The target is an SCP domain-containing protein from bacteria, and the sequence shown may be one domain of it: MSDAPTDLFSAINAERTARGLPALAWDADVASVAQERSDDMAALGYFSHTSPTGETAFSLMDARGIPYGWAGENLARNNYPADQQVAVAIQDLMASAPHCDNLLSANYTYLGVGVAQDGAGMVYYTMIFIGPP
The binder is an antibody Fv, a heavy chain (HC) paired with a light chain (LC), and this is the starting design: VH: QVQLVQSGSEVKKPGASVKVSCKASGYNFLQALISWVRQAPGQGLEWMGWILIKRGKTKYGNNLQGRVTVTTDTSTATAYMEVRSLTSDDTAVYYCARTDVRNPTSGFDVWGQGTLVTVSS VL: DVVMTQSPLSLPVTLGQPASISCRSSQSLLDSYGENFLNWFQQRPGQSPRRLIYKGSNRASGVPDRFSGSGSGTTFTLKISRVEAEDVGIYYCMQNLKNPYTFGQGTKVEIK

Co-folded model of the target and the binder:
Amino acid sequence: MSDAPTDLFSAINAERTARGLPALAWDADVASVAQERSDDMAALGYFSHTSPTGETAFSLMDARGIPYGWAGENLARNNYPADQQVAVAIQDLMASAPHCDNLLSANYTYLGVGVAQDGAGMVYYTMIFIGPP
Amino acid sequence: QVQLVQSGSEVKKPGASVKVSCKASGYNFLQALISWVRQAPGQGLEWMGWILIKRGKTKYGNNLQGRVTVTTDTSTATAYMEVRSLTSDDTAVYYCARTDVRNPTSGFDVWGQGTLVTVSS
Amino acid sequence: DVVMTQSPLSLPVTLGQPASISCRSSQSLLDSYGENFLNWFQQRPGQSPRRLIYKGSNRASGVPDRFSGSGSGTTFTLKISRVEAEDVGIYYCMQNLKNPYTFGQGTKVEIK
Repeated sequence: MSDAPTDLFSAINAERTARGLPALAWDADVASVAQERSDDMAALGYFSHTSPTGETAFSLMDARGIPYGWAGENLARNNYPADQQVAVAIQDLMASAPHCDNLLSANYTYLGVGVAQDGAGMVYYTMIFIGPP
Repeated sequence: QVQLVQSGSEVKKPGASVKVSCKASGYNFLQALISWVRQAPGQGLEWMGWILIKRGKTKYGNNLQGRVTVTTDTSTATAYMEVRSLTSDDTAVYYCARTDVRNPTSGFDVWGQGTLVTVSS
Repeated sequence: DVVMTQSPLSLPVTLGQPASISCRSSQSLLDSYGENFLNWFQQRPGQSPRRLIYKGSNRASGVPDRFSGSGSGTTFTLKISRVEAEDVGIYYCMQNLKNPYTFGQGTKVEIK
């Protein structure tokens, strides 16, 4: 089984470098927040930037003391076969102007990715981008 | 049919505790955030707290000073709210209300019928 | 805490006429992705509240189309296009973006 967080991270950087943007560096603390977000969506069955209890990527990063001056979150979900899941997620994000703007923003320097699957086979992807304070 | 049915009214003395039940039916009990809201006579609504049923996670309002505990019994699809150290200021109708966790922006889509708690000496 | 301020607090209305209720929050109710966490509830005399509007403008299932919500960010309006006798009661706005969830003071709608 491929490592979906690493595959998505690499695919995002491929889109950026193809357009002359610097690759984003992986941030393990940001990735842990992204993973919590994906786990929560898979467990509770919602798909939203705000959890049922009011948490966001931003509030979770703030509570953990993760510094940033710029931050953004992209979400995706699909239930395609495992060898197509990341490619479909990227295609959908690139087709959406707000998500594409996050992916290609020059304000970000770090990326963390989280991935979780629910009991029905739906896969939830969280991409959290940060830039320096 | 989605319903929340609460326990009956209660009369309590100052210093006592009260525990109000809220029995759910017609939906998956675990797919809910249950809030408790009270309304003193002639007054507005005050949110007291919520419980995220599936995780047992709780959050409480600032004015309750640790006197409120919200719990659940998943085997009976029932949420409970207990207020300790009652004073006359706690006289109110207490409501339970559901948020469907799959639609967190949807607010309280179902309300219980309310439980009057009267605190008098 | 996010403070919710309703205006007016008392609204006498003639049957068949429109009514309009304003709700202002002390902080924006837009999340970072553009969703408003603003709800309107109706409480008829002697009854529990019921949801009318969520996300600022979405009418709940079973709510008559004479009810509409508008606004974004910090300023929201509930409108009743033609008041009926069954619309008597108290109307509350509520935010559920930030804990603690907070309500406006309520607006009492009554037939004059």

Residues are numbered sequentially along each chain. Nothing here comes from the lab: the structures are computed, and each effect is called from how favorably a structure prediction model scores the interface.

In its modelled pose, the starting design sits over a polar loop of the target running roughly from G45 to T56. The heavy chain covers one side. HC R55 forms a salt bridge with target D40, HC K57 forms another with target E55, and HC K54 hydrogen-bonds to the backbone of target A43 while resting on L44. HC L33, W50 and L52 lie against target T53, and HC V101, R102 and P104 cover the stretch from L44 to P52. The light chain takes the other side. LC D31 hydrogen-bonds to target T50, LC F37 leans on the same residue, and LC N99 hydrogen-bonds to the backbone of T53. LC S32 touches target F58, while LC Y33 reaches H49, F58 and the backbone of E73.

Each trial below changes the template, meaning the best design so far, and is compared with it.

Q: Trial 1 makes two neighboring mutations in the first light-chain loop, LC S32Y + LC Y33H. What happens when the tyrosine moves over by one position?

A: The pair is predicted to bind better, and it becomes the template. The small LC S32 touched only target F58. LC Y32 now lies against H49, F58, G72 and E73, and hydrogen-bonds to N102 and to the backbone of E73. LC H33 keeps contact with H49 but gives up the F58 and E73 contacts that Y33 had. A likely reason is that a large aromatic side chain with a hydroxyl fills this mixed pocket better than serine does, though the two mutations are not separated.

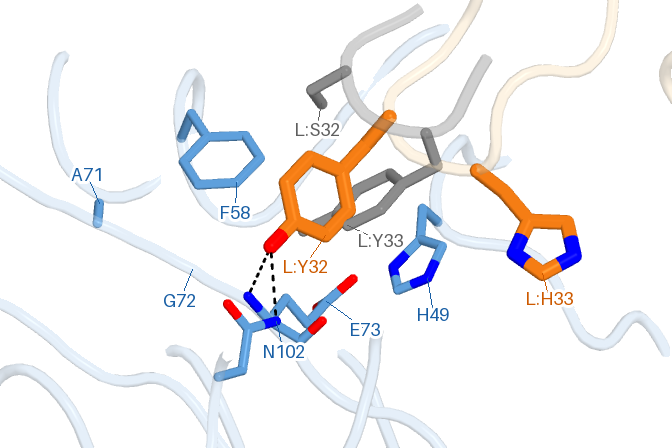
LC S32Y and LC Y33H beside target residues H49, F58, A71, G72, E73 and N102, with the old side chains gray, the new ones orange and the target blue. The close-ups each come from a single predicted structure, whose polar contacts are dashed; the description keeps to bonds found in a majority of the models.

Q: Trial 2 combines HC R55H, in the second heavy-chain loop, with LC Y32F, which removes only the tyrosine's hydroxyl. Can the interface spare these features?

A: This version is a poorer predicted binder, so the template stays. In the template, HC R55 pairs with target D40, and LC Y32 makes its broad contact plus hydrogen bonds to N102 and the E73 backbone. The model places neither new side chain reliably. Histidine is a weaker partner for an acid than arginine, and phenylalanine cannot hydrogen-bond through its side chain, so either loss could contribute.

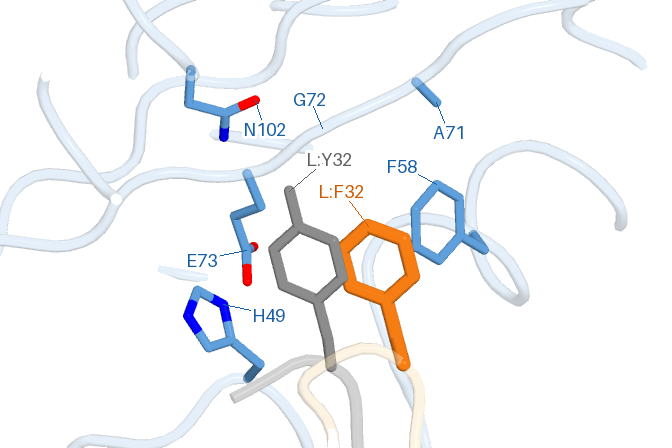
LC Y32F beside target residues H49, F58, A71, G72, E73 and N102.

Q: Trial 3 brings together HC L33I, in the first heavy-chain loop, and HC K57G, in the second. How does the template respond?

A: The double mutation is predicted to be very harmful, and it is not kept. HC L33 has only light contact with target P52 and T53, whereas HC K57 holds a salt bridge with target E55. Neither replacement has a dependable position in the model. Glycine has no side chain with which to answer the charge on E55, which may be the larger loss, but the trial does not isolate it.

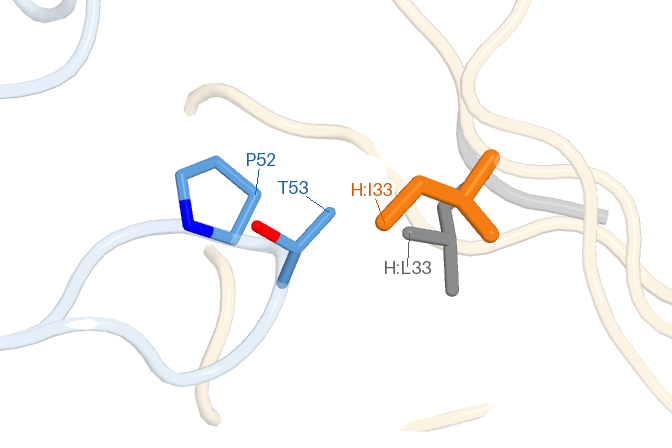
HC L33I beside target residues P52 and T53.

Q: Trial 4 makes HC R55V in the second heavy-chain loop and LC Y101M in the third light-chain loop. What do these two do together?

A: They are predicted to weaken binding greatly, and the template is unchanged. HC R55 forms the salt bridge with target D40, while LC Y101 only grazes P52. Neither new side chain settles into a trustworthy place. Valine carries no charge to pair with D40, a plausible reason for the drop, although the share due to Y101M is unknown.

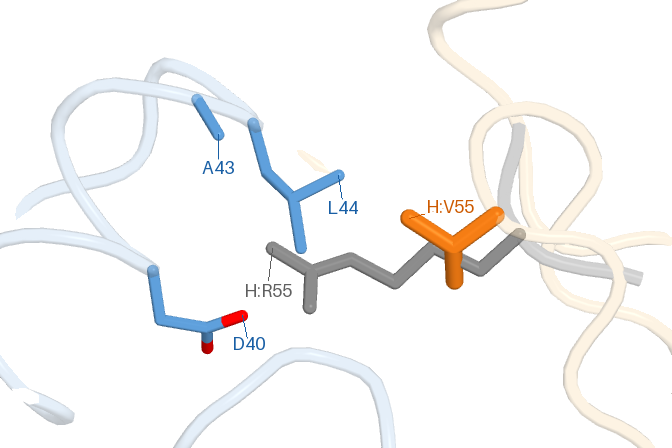
HC R55V beside target residues D40, A43 and L44.

Q: Trial 5 pairs a charge-preserving change, HC R55K, with LC H33Y, which brings back the starting tyrosine at that position. Does the balance shift?

A: Hardly at all: the pair is predicted to be harmless, roughly level with the template, which is therefore retained. HC K55 still forms the salt bridge with target D40. LC Y33 gains contact with F58 and E73 besides H49, but LC Y32 next to it loses its contacts with H49 and E73 and its hydrogen bond to the E73 backbone. The two tyrosines may be competing for the same surface, so that one's gain offsets the other's loss.

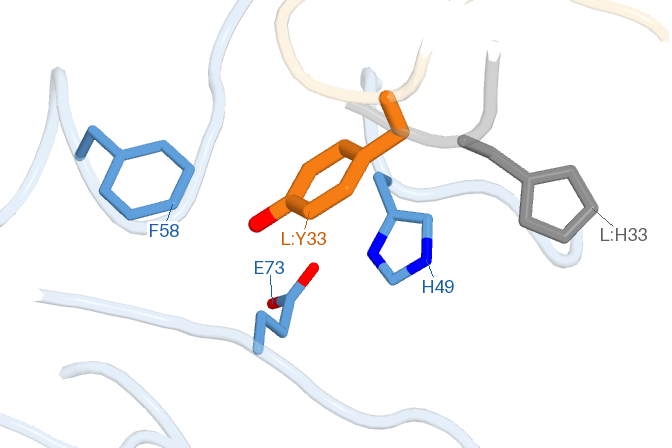
LC H33Y beside target residues H49, F58 and E73.

Q: Trial 6 stays in the light chain with LC D31E, which lengthens an acidic side chain in the first loop, and LC L97K, in the third. What does the change bring?

A: A large gain: the design is predicted to bind much more tightly, and it becomes the template. LC D31 had only faint contact with target S48 and T50. LC E31 hydrogen-bonds to S48 and to the backbones of H49 and T50, and it also rests on T50. LC L97 was marginal, and K97 still is, with slight contact at G54. The extra length of glutamate probably lets the same charge reach this polar loop, though a contribution from L97K cannot be excluded.

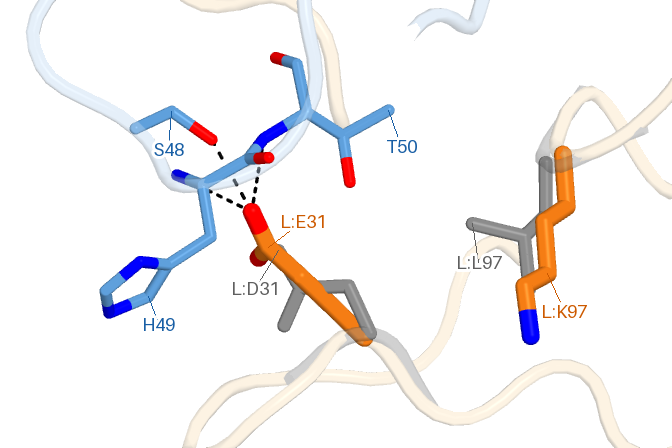
LC D31E and LC L97K beside target residues S48, H49 and T50.

Q: Trial 7 makes three mutations: HC I53V + HC K54A in the second heavy-chain loop, and LC F37N in the first light-chain loop. What comes of trimming these side chains?

A: The triple mutation is predicted to be helpful, and it is carried forward as the template. The contacts do not explain why. HC K54 gives up its hydrogen bond to the A43 backbone, and A54 only brushes L44. LC N37 loses the contact F37 had with T50, and residue 53 has no steady contact before or after. LC E31 keeps its hydrogen bond to T50 but loses those to S48 and the H49 backbone. The one listed gain is HC T105 resting on T50. Which mutation helps remains open.

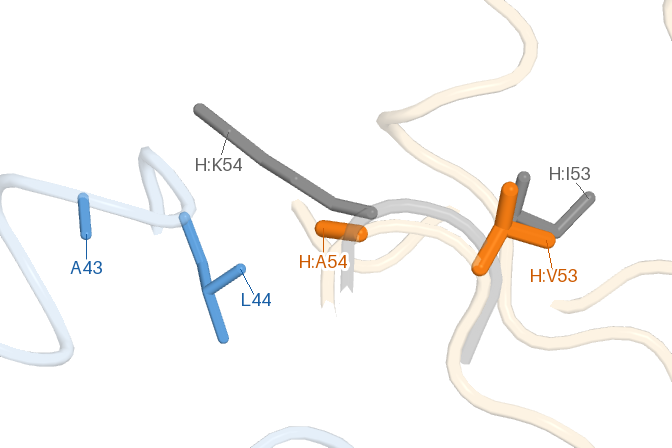
HC K54A and HC I53V beside target residues A43 and L44.

Q: Trial 8 repeats HC R55K and adds HC V101W, a much bulkier side chain in the third heavy-chain loop. Is there room for it?

A: Apparently not: the pair is predicted to bind far worse, and the template stands. In the template, HC R55 bridges to target D40 and lies on L44, while HC V101 sits against P52. Here the model gives no reliable position for K55 or W101. Since R55K was tolerated alongside a different partner in trial 5, the size of tryptophan is the likelier problem, but this remains an inference.

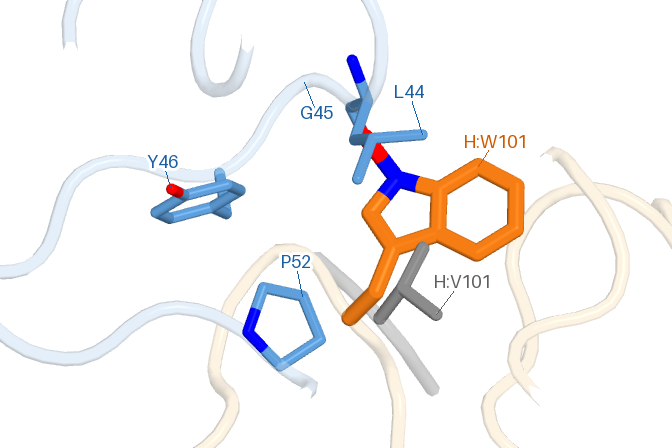
HC V101W beside target residues L44, G45, Y46 and P52.

Q: Trial 9 uses HC R55K once more, now with LC Y32Q, which swaps an aromatic side chain for a polar one. What follows?

A: Predicted binding becomes much weaker, so nothing is carried forward. HC K55 keeps both the salt bridge with target D40 and the contact with L44. LC Q32 touches only F58, where Y32 also reached H49, G72, E73 and N102. The loss of the aromatic ring's broad contact is the most visible cause.

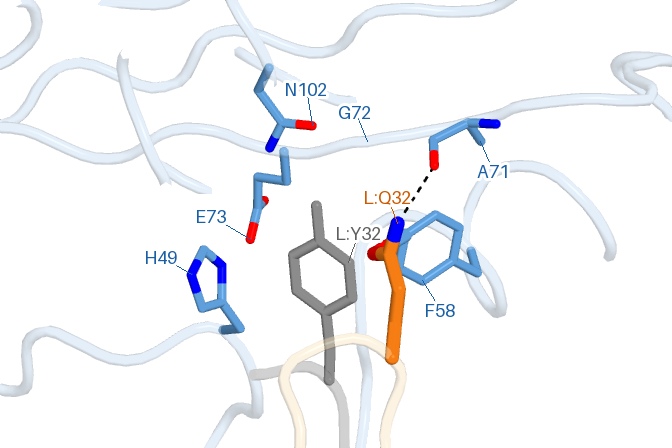
LC Y32Q beside target residues H49, F58, A71, G72, E73 and N102.

Q: Trial 10 combines HC R102L, in the third heavy-chain loop, with LC E31Y, in the first light-chain loop. Can uncharged side chains serve at both places?

A: This combination is a far poorer predicted binder, and the template does not move. Contacts alone would not suggest it. HC L102 still rests on target G45, and LC Y31 makes more contacts than E31 did, hydrogen-bonding to S48 and T50 and lying against H49 and T50. Both mutations remove a charge, which may matter here, but the contacts leave the result unexplained.

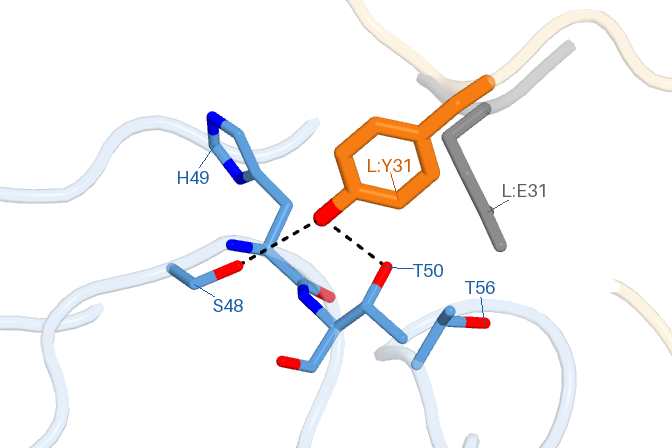
LC E31Y beside target residues S48, H49, T50 and T56.

Q: Trial 11 changes three heavy-chain residues: HC L52V + HC A54M in the second loop and HC R102Q in the third. How does the set fare?

A: It is predicted to be severely harmful and is dropped. In the template, HC L52 lies against target T53, A54 just brushes L44, and R102 rests on G45. None of the three replacements is placed with confidence. Valine is shorter than leucine, methionine is bulkier than alanine, and glutamine lacks arginine's charge; any of these could be at fault.

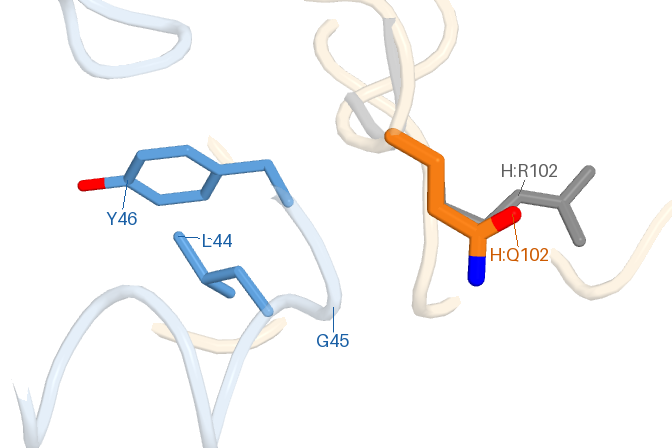
HC R102Q beside target residues L44, G45 and Y46.

Q: Trial 12 alters two adjacent light-chain residues, LC E31Y + LC Y32L. Does a tyrosine at 31 make up for the one removed from 32?

A: No, the double mutation is predicted to weaken binding strongly, and the template is kept. LC Y31 reaches target T50 and T56 and hydrogen-bonds to the G54 backbone. LC L32 keeps only F58, losing the remaining contacts and both hydrogen bonds of Y32. On the other chain, HC R55 loses its contact with L44. Leucine is greasy enough for F58 but has no polar group for the rest of the pocket, a probable part of the loss.

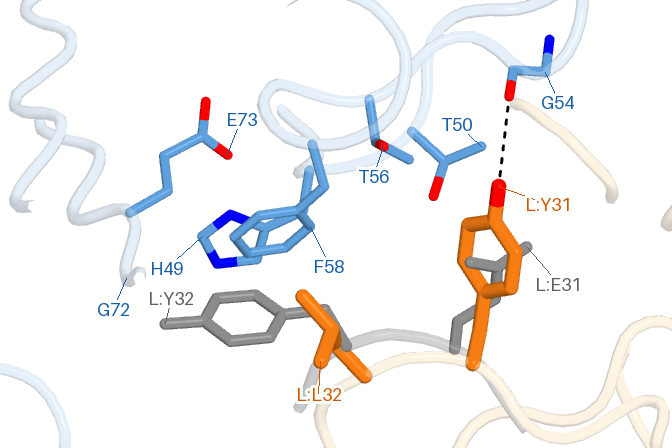
LC Y32L and LC E31Y beside target residues H49, T50, G54, T56, F58, G72 and E73.

Q: Trial 13 tests LC Y32F again, this time with HC R102N. How much can a ring without its hydroxyl do?

A: Not enough in this pairing, which is predicted to bind far more weakly, so the template remains. LC F32 still lies against target H49 and F58 but loses G72, E73 and both hydrogen bonds. HC N102 has only faint contact with L44, G45 and Y46, in place of R102's firmer hold on G45. The missing hydroxyl fits the lost hydrogen bonds, but the shorter, uncharged asparagine may share the blame.

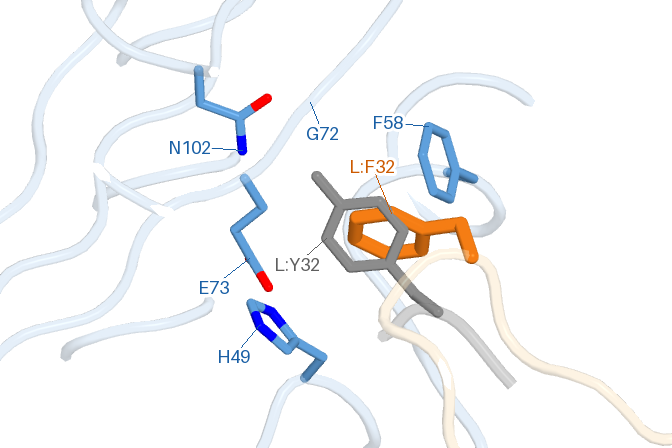
LC Y32F beside target residues H49, F58, G72, E73 and N102.

Q: Trial 14 returns two light-chain positions to their starting residues, LC E31D + LC Y32S. What does the present template make of them?

A: It does not accept them: the design is predicted to be much worse and is set aside. LC E31 hydrogen-bonds to target T50, and LC Y32 supplies the wide contact around F58 and E73. Neither smaller side chain finds a dependable position. Both are shorter than what they replace, which probably leaves the surface less well filled.

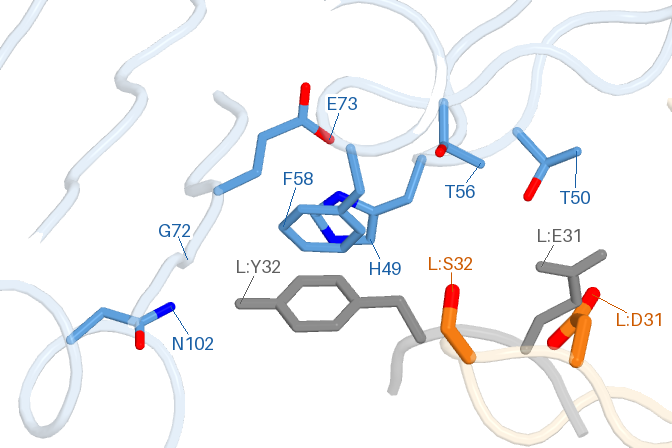
LC Y32S and LC E31D beside target residues H49, T50, T56, F58, G72, E73 and N102.

Q: Trial 15 puts polar side chains at two heavy-chain positions, HC L33Q in the first loop and HC V101T in the third. Do they suit the site?

A: The pair is predicted to be strongly harmful, and the template holds. HC L33 has slight contact with target P52 and T53, and HC V101 rests on P52. The model is unsure where Q33 and T101 go. Both mutations trade a greasy side chain for a polar one near a proline, a reasonable explanation that does not say which matters more.

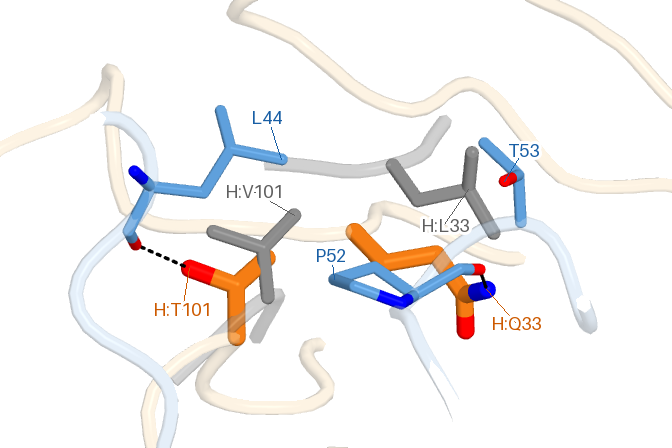
HC V101T and HC L33Q beside target residues L44, P52 and T53.

Q: Trial 16 makes HC L52H in the second heavy-chain loop and LC H33K in the first light-chain loop. What is the effect?

A: Expected binding falls sharply, and neither mutation is kept. HC L52 lies against target T53 and LC H33 against H49, but neither replacement can be located with confidence. Lysine lacks the flat ring of histidine, and histidine is more polar than leucine, so each may fit its neighbor less well.

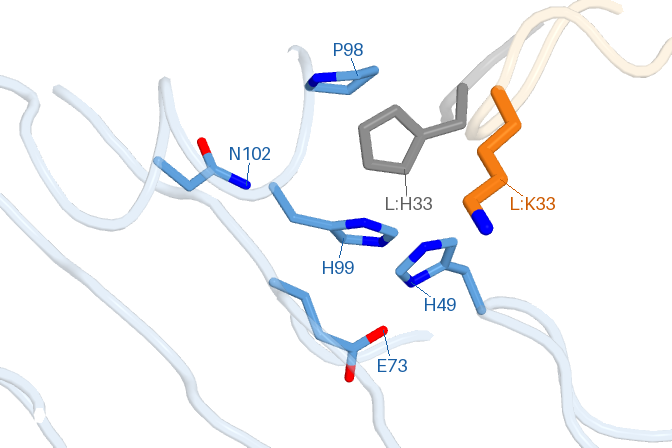
LC H33K, with the modelled variant laid onto the earlier design's pose, beside target residues H49, E73, P98, H99 and N102.

Q: Trial 17 joins HC P104M, in the third heavy-chain loop, with LC Y32V. Can other greasy side chains stand in?

A: These two cannot: together they are predicted to bind far worse, and the template is unchanged. HC P104 lies against target Y46, S48, S51 and P52, while LC Y32 holds its pocket by broad contact and two hydrogen bonds. The model fixes neither M104 nor V32 in place. Valine is small and cannot hydrogen-bond through its side chain, so it probably replaces little of what tyrosine does.

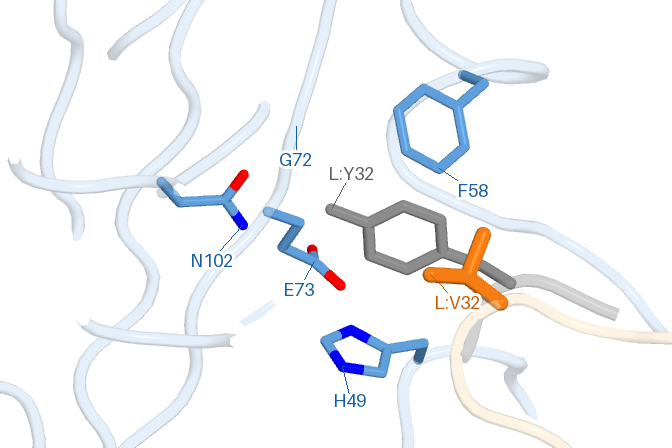
LC Y32V, with the modelled variant laid onto the earlier design's pose, beside target residues H49, F58, G72, E73 and N102.

The overall best is the template set in trial 7, predicted to bind far better than the starting design. It carries HC I53V + HC K54A + LC D31E + LC S32Y + LC Y33H + LC F37N + LC L97K: VH: QVQLVQSGSEVKKPGASVKVSCKASGYNFLQALISWVRQAPGQGLEWMGWILVARGKTKYGNNLQGRVTVTTDTSTATAYMEVRSLTSDDTAVYYCARTDVRNPTSGFDVWGQGTLVTVSS VL: DVVMTQSPLSLPVTLGQPASISCRSSQSLLEYHGENNLNWFQQRPGQSPRRLIYKGSNRASGVPDRFSGSGSGTTFTLKISRVEAEDVGIYYCMQNKKNPYTFGQGTKVEIK

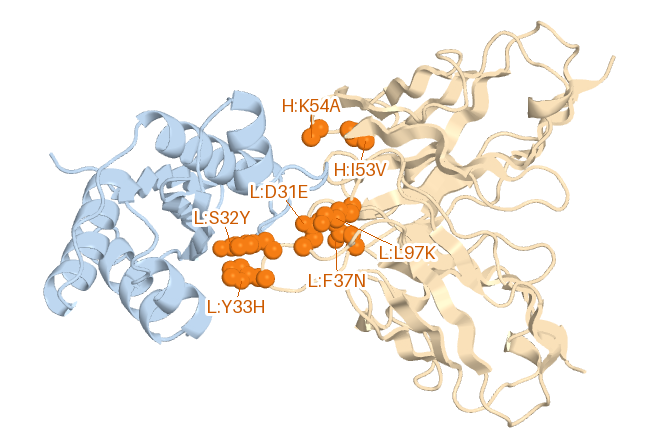
The whole final complex, with the target pale blue, the binder pale orange and the side chains that differ from the start shown as orange spheres.

What does this target want from a binder? The predictions favor, above all, a tyrosine at LC 32, where an aromatic ring meets target H49 and F58 and polar contacts reach E73 and N102. Phenylalanine, glutamine, leucine, serine and valine all came out worse there, though always with a second mutation. Beside it, they favor glutamate at LC 31 to hydrogen-bond with T50; aspartate and tyrosine did worse in their combinations. LC 33 accepts histidine or tyrosine, while lysine appeared only in a poor pair.

On the heavy chain, the predictions favor a positive charge at 55 facing target D40. Arginine is the safe choice, and lysine can keep the salt bridge; histidine and valine belonged to weaker designs. Lysine at 57 answers target E55, and its one replacement, glycine, came in a much weaker pair. Around target P52 and T53, they favor keeping the modest greasy side chains L33, L52 and V101, along with P104. Arginine at 102, over target G45, outdid leucine, glutamine and asparagine in every combination tried.

What to avoid, on this evidence, is removing charges that face D40 or E55, shrinking or flattening the chemistry at LC 32, and forcing bulk into HC 101. The gain from HC I53V + HC K54A + LC F37N is a reminder that losing a contact need not weaken predicted binding. Because nearly every result comes from mutations made together, the single-position lessons are best held as leanings.